# A helical minibinder against an Rrf2 family regulator

The binder covers a largely hydrophobic surface, edged with charges, on an Rrf2 family transcriptional regulator from Bacteroidota. This surface combines the target's N-terminus with helices and loops near its other end. All structures and binding effects here are computed, not measured.

Target sequence: MFSKTFGYALRAATHVAIHGKDGKKVGLQELSQSLDIPHHFLGKIMQDLVRHGILDSIKGPSGGFYANNATDGTPVLDILKITDGSLIFSQCALGIKRCNAANPCPLHNDFAVCRDGMLQALSEKTIGMLAAQVESGDAYLAR

Starting binder, 72 residues: DEELEEELELLKMNLDMFKLLYQSMLQSGKNSPKILKAAEKMKNYMEEQVAEVEEEYERRERERRRRRERRS

Predicted starting complex, target first:
């Protein structure tokens, strides 16, 4: 279903939307430690987010990542497309070792029925909405 | 067993994300009862998968402990 890279990217973007605004910047080291994400892996993720215009960055020792005018309105689906590509949900939703050929029918049919609703929800949920939910304690993306 | 830990963390992340989407689908009012029921079934199945992997991890830990105790 969702890749590890997507989870990291979403958590990183949300963290910057909360803490990287109003002139504040969030460094790569701070992100890696706060989110418990490997530094090298996170560097690539953040470059992709900046390249796609979701976040901005400033180079140098006092530099870092920060939110821009597009950040809060960015759909979660856009993050998923960056990390997992355009063919998301085109295959079996549960590429988990425990899902096997003996039981593909119940989950396959249920996923097919709700797939478009899930994609619509991903397109409607934004980074700004997630940031608000995290700040109010209603979401657990910071783990 | 590192592989099993990574599988469990991935399953938990996917469950958390799916719960968030499921709540969004409920609140939007745009999804039929059939669609919401299918999403609920998927949520329940993912919860069962997390529980099964957690149980398997705990079983392997108990077996490793017994093997270490027998050698001492």
């Amino acid at each position: 279903m969702f890749s590890k890279t997507f989870g990291y990217a979403l958590r990183a973007a949300t963290h910057v939307a909360i803490h990287g605004k109003d002139g504040k910047k969030v460094g790569l080291q701070e992100l890696s430690q706060s989110l418990d994400i490997p530094h090298h892996f996170l560097g690539k993720i953040m470059q992709d987010l900046v390249r796609h215009g979701i976040l901005d960055s400033i180079k140098g020792p006092s530099g870092g990542f920060y939110a821009n005018n597009a950040t809060d309105g960015t759909p979660v689906l856009d993050i998923l497309k960056i990390t997992d590509g355009s063919l998301i949900f085109s295959q079996c939703a549960l590429g988990i070792k425990r899902c096997n050929a003996a039981n593909p029918c119940p989950l396959h049919n249920d996923f097919a029925v709700c797939r478009d609703g899930m994609l619509q929800a991903l397109s409607e949920k934004t980074i700004g909405m997630l940031a608000a939910q995290v700040e109010s304690g209603d979401a657990y993306l910071a783990r | 067993d590192e592989e099993l830990e990574e599988e469990l963390e991935l399953l938990k992340m996917n469950l958390d994300m799916f719960k968030l989407l499921y709540q969004s689908m409920l609140q939007s009012g745009k999804n039929s009862p059939k669609i919401l029921k299918a999403a609920e079934k998927m949520k329940n199945y993912m919860e069962e998968q997390v529980a099964e992997v957690e149980e398997e991890y705990e079983r392997r830990e108990r077996e490793r402990r017994r093997r270490r105790e027998r050698r001492s």

The binder's first helix lies across target F2, F6, M118 and L122, and its second runs along L107, D110, F111 and C114. Each candidate is built on the best design so far, the incumbent, and compared with it. Mutation positions always refer to the binder.

1. Relative to the incumbent, A to L at position 38 with K to L at 41 makes the predicted interaction far weaker. Binder A38 sits against target D110 and V113, and K41 forms a salt bridge with D110. The candidate has no reliable placement. Crowding and loss of the charge pair are both plausible causes.

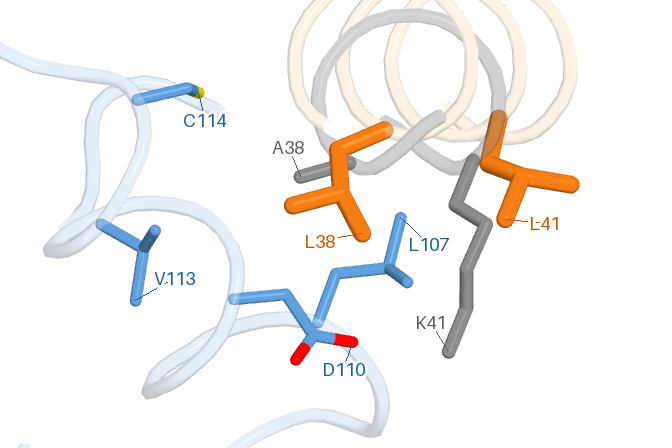
A to L at 38 and K to L at 41 near target D110 and V113, with old side chains gray, new ones orange and target residues blue. In every panel, a dashed line is a polar contact in that particular model; a bond that most other predictions lack is treated as absent in the text.

2. In this model, E to A at position 3 with E to N at 52 leaves binding no better or worse. Neither position keeps a steady hold on the target, before or after.

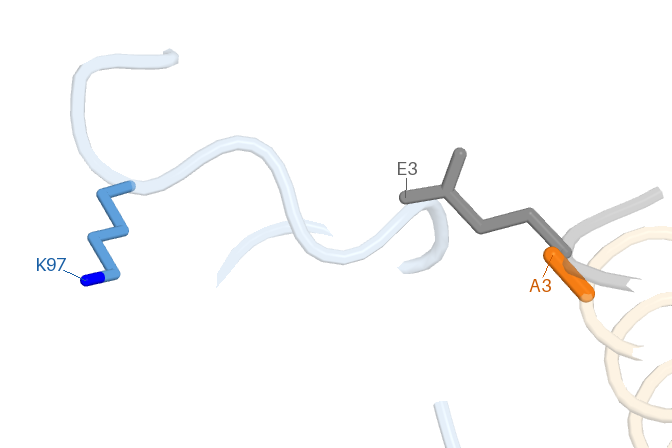
E to A at position 3, with target K97.

3. Computationally, the binder carrying M to F at position 17 and M to L at 42 binds comparably to the incumbent. The ring keeps target F2 and F6 and adds L10, V76 and L122, while the leucine keeps F111 and trades D110 for L107. Binder M13 and L21 lose target F2, however, so gains and losses may cancel.

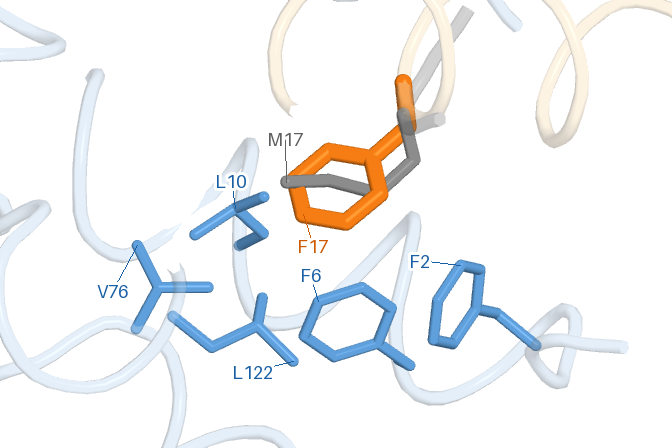
M to F at position 17, with target F2, F6, L10, V76 and L122.

4. E to A at position 7 makes the predicted interaction neither stronger nor weaker. Neither side chain engages the target consistently.

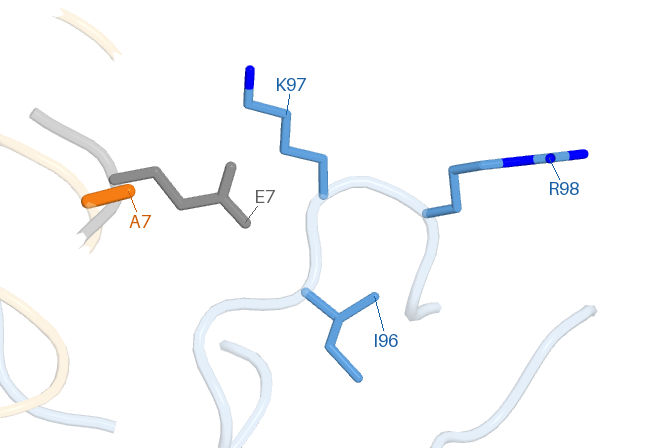
E to A at position 7, with target I96, K97 and R98.

5. In this model, D to Q at position 16 leaves binding about the same. The aspartate has no regular partner, and the longer glutamine only grazes target Y140 and L141.

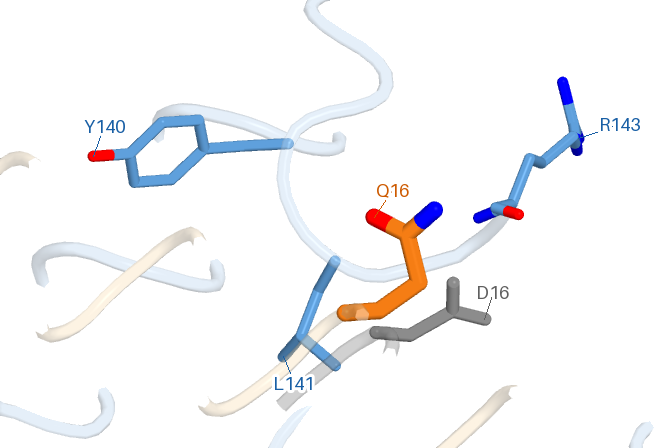
D to Q at position 16, with target Y140, L141 and R143.

6. The binder carrying L to I at position 10, L to F at 21, A to L at 38 and M to H at 46 is computed to bind far less favorably. The original residues meet target K4, the F2/A121/L122 patch, D110/V113 and M1, respectively. No dependable complex emerges. Leucine at 38 recurs from candidate 1, making it a suspect, though it is never tested alone.

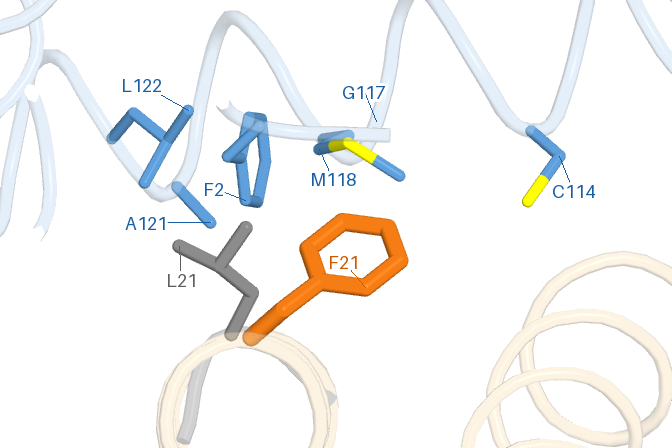
L to F at position 21, with target F2, M118, A121 and L122.

7. Q to H at position 49 makes the predicted interaction stronger. Neither residue on the second helix makes a persistent target contact, so the contacts do not explain the gain. This candidate becomes the incumbent.

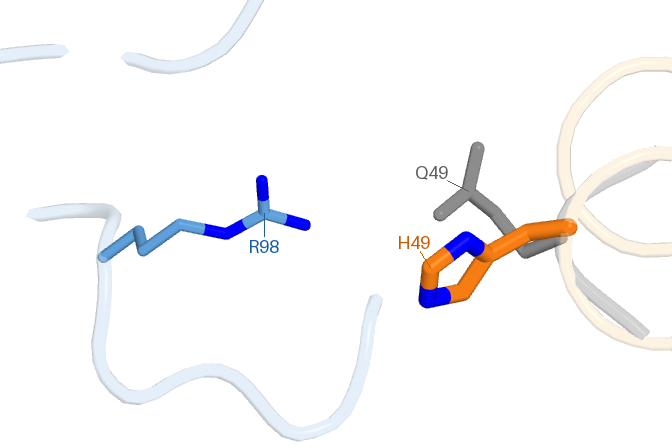
Q to H at position 49, with target R98.

8. In this model, E to R at position 6, M to N at 13, L to M at 21 and K to R at 41 leave the binder worse at binding. Position 6 loses its light touch on target K4, while 41 keeps its D110 salt bridge. Asparagine 13 exchanges contact with target F2 and G7 for a hydrogen bond to the S3 backbone. Positions 14 and 21 also stop nestling against F2, so poorer burial of that ring is a likely cost.

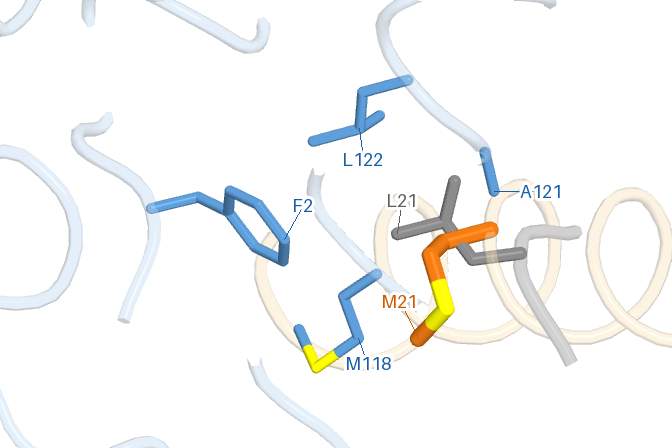
L to M at position 21, with target F2, M118, A121 and L122.

9. Computationally, the binder carrying M to Y at position 13, N to M at 14, F to Y at 18 and L to M at 20 compares unfavorably. The tyrosines add hydrogen bonds to the target backbone at G7 and A93, and methionine 20 rests against K125. But methionine 14 cannot reproduce the asparagine's hydrogen bond to the F2 backbone, a loss that may outweigh those additions.

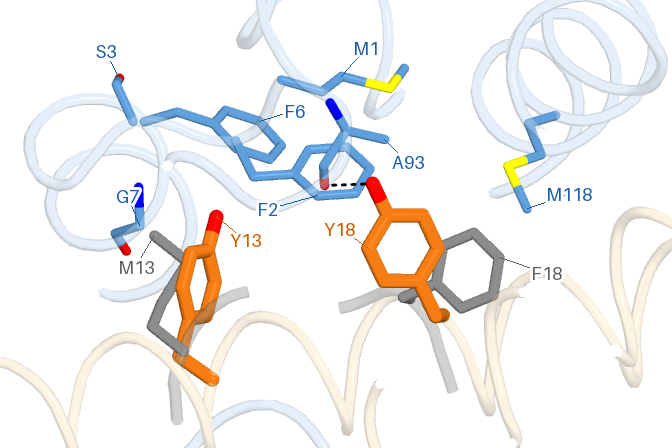
M to Y at 13 and F to Y at 18, with target F2, G7, A93 and M118.

10. S to H at position 24 with K to R at 30 strengthens the predicted interaction. Where serine only brushes target A121, histidine lies against A121, E124 and K125 and hydrogen-bonds to E124. Arginine in the binder's loop preserves the E124 salt bridge. The histidine's reach seems the likelier explanation, although the mutations are not separated. Both are carried forward.

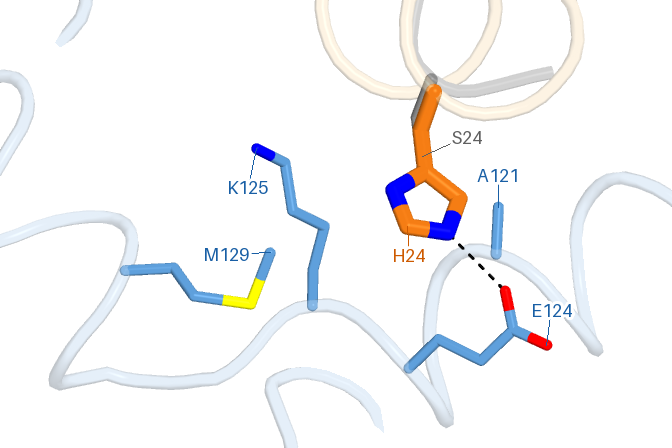
S to H at position 24, with target A121, E124 and K125.

11. In this model, M to F at position 13, F to M at 18, I to V at 35 and Y to A at 45 leave the binder better at binding. Phenylalanine 13 extends its contacts from target F2 and G7 to F6 and L10. The smaller residues retain their partners: M1 and M118 for 18, C114 for 35, and L107 for 45. Binder H49 now hydrogen-bonds to the target's L94 backbone, and E6 pairs with K4. Redistributing bulk may let the helices settle better. All four mutations join the incumbent.

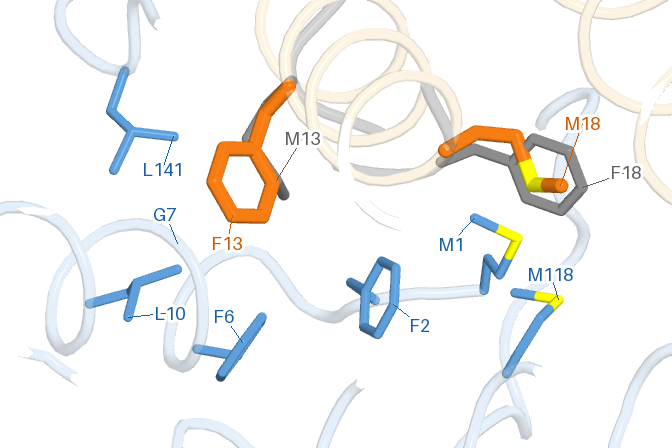
M to F at 13 and F to M at 18, with target M1, F2, F6, L10 and M118.

12. The binder carrying N to A at position 14, M to F at 18, K to R at 41 and M to P at 46 is computed to bind far less favorably. Position 41 keeps target D110, and 18 trades M1 for F2 and L94. Alanine forfeits the F2 backbone hydrogen bond. Proline loses target M1 and A93 and probably distorts the second helix, which would fit binder H49 releasing L94.

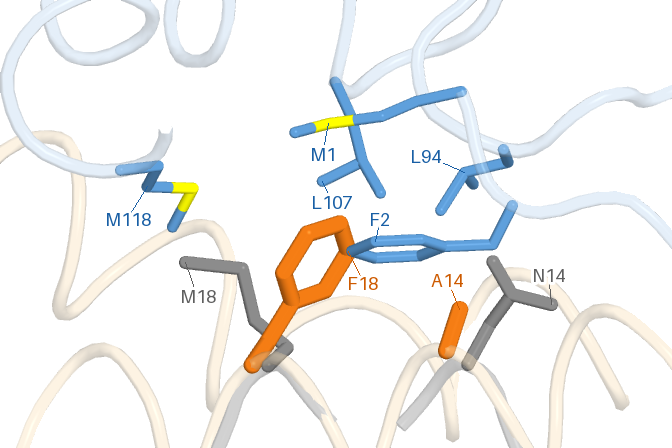
M to F at 18 and N to A at 14, with target M1, F2, L94 and M118.

13. K to R at position 12, L to F at 21, R to L at 30 and K to V at 34 make the predicted interaction weaker. Phenylalanine 21 gives up target F2 and M118 and reaches K125, suggesting that it fits the leucine's recess poorly. Leucine 30 cannot form the E124 salt bridge, position 34 scarcely reaches V113, and 12 loses R143.

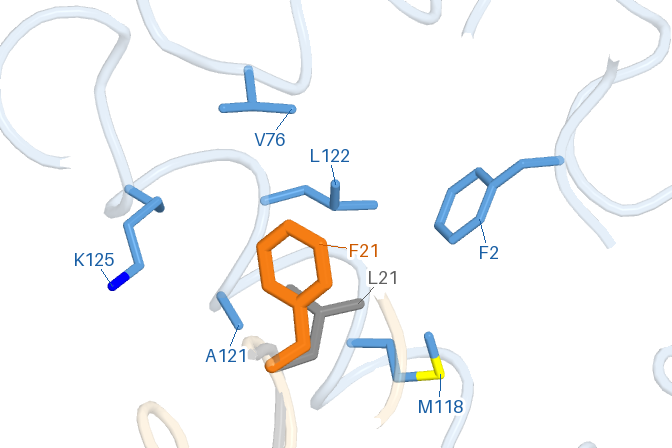
L to F at position 21, with target F2, M118, L122 and K125.

14. In this model, E to D at position 9 with K to R at 12 leaves binding essentially unchanged. The aspartate newly skims target R143. Arginine, like the lysine, lies against R143, despite their like charges. It therefore seems unlikely to explain the previous decline by itself.

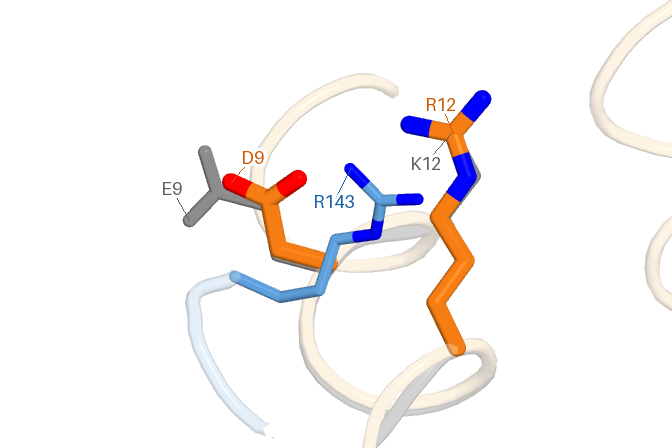
K to R at 12 and E to D at 9, with target R143.

15. Computationally, the binder carrying L to I at position 20 and K to R at 41 matches the incumbent. Contact with target K125 and the D110 salt bridge both survive these conservative swaps.

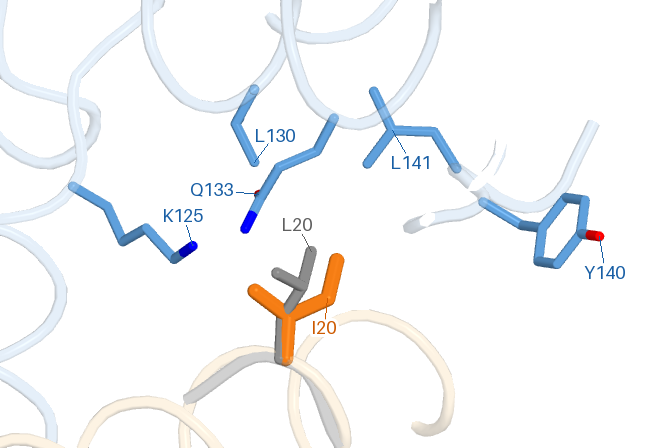
L to I at position 20, with target K125, L130 and Q133.

16. E to Q at position 6, F to Y at 13, N to Y at 14 and L to F at 21 make the predicted interaction far weaker. Position 6 had paired with target K4, and the others all met F2. The model finds no convincing arrangement. Enlarging so many side chains around F2 may overcrowd it while sacrificing the asparagine's hydrogen bond.

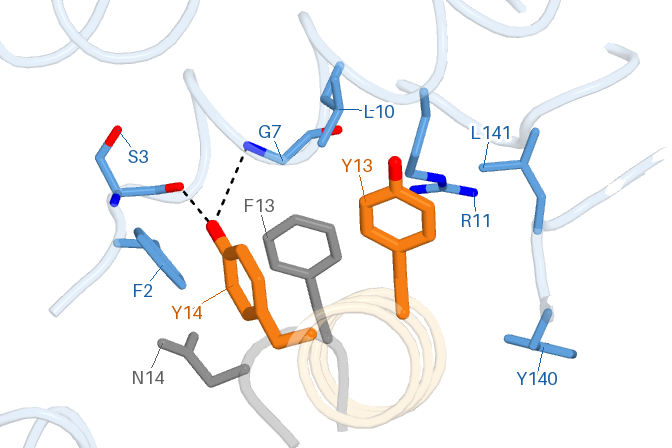
F to Y at 13 and N to Y at 14, with target F2, S3, G7 and L10.

17. In this model, K to Q at position 12 leaves binding no better or worse. Glutamine still lies against target R143, so the charge here appears to matter little.

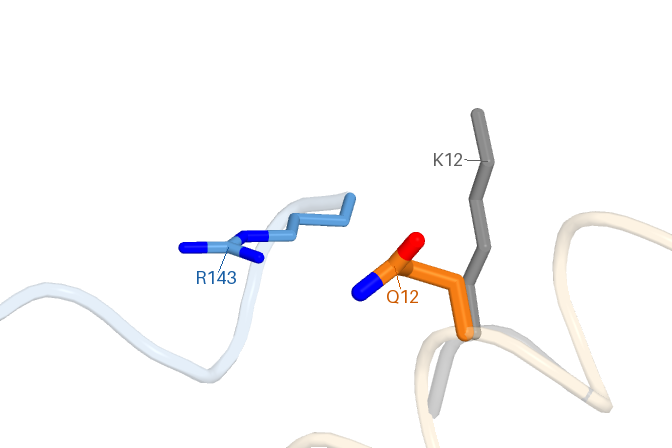
K to Q at position 12, with target R143.

18. The binder carrying E to D at position 6 and K to R at 41 is computed to bind comparably. Arginine keeps the bridge to target D110. The shorter aspartate loses the bridge to K4, which suggests that this pair is dispensable.

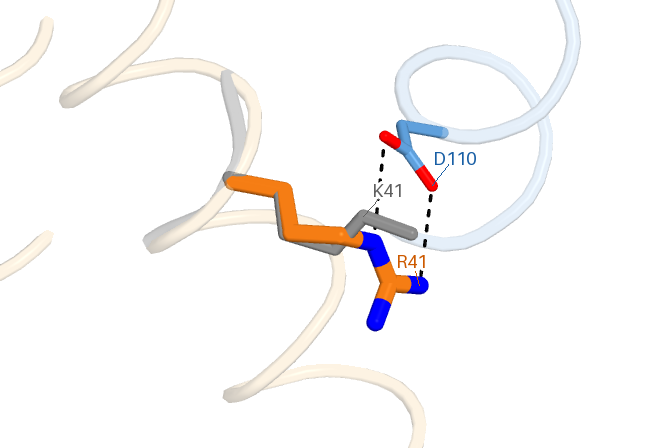
K to R at position 41, with target D110.

The best design overall is candidate 11, combining F13, M18, H24, R30, V35, A45 and H49. It is predicted to bind far better than the starting binder, with a confidently modelled interface.

Final binder: DEELEEELELLKFNLDMMKLLYQHMLQSGRNSPKVLKAAEKMKNAMEEHVAEVEEEYERRERERRRRRERRS

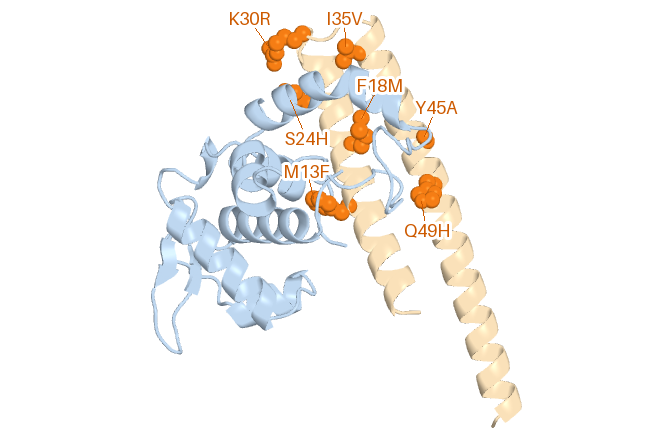
The final complex, with the target pale blue, the binder pale orange and side chains that differ from the start as orange spheres.

The predictions favor a fitted hydrophobic cover over target F2, F6 and M118, supplied by binder F13, M17, M18 and L21, with N14 hydrogen-bonding to the F2 backbone. Position 17 also appears to accept phenylalanine. On the second helix, they favor compact residues at 35, 38, 39 and 45 along target C114, V113 and L107, with hydrophobic side chains at 42 and 46. At the edges, the preferred pattern is lysine or arginine at 41 for target D110, histidine at 24 and a positive charge at 30 for E124, and histidine at 49 beside L94. Binder positions 3, 7, 9, 12, 16 and 52 look tolerant.

The predictions argue against replacing binder N14 or L21, enlarging A38, removing the charge at 30 or 41, or putting proline at 46. Each of these warnings is an inference from candidates with several mutations.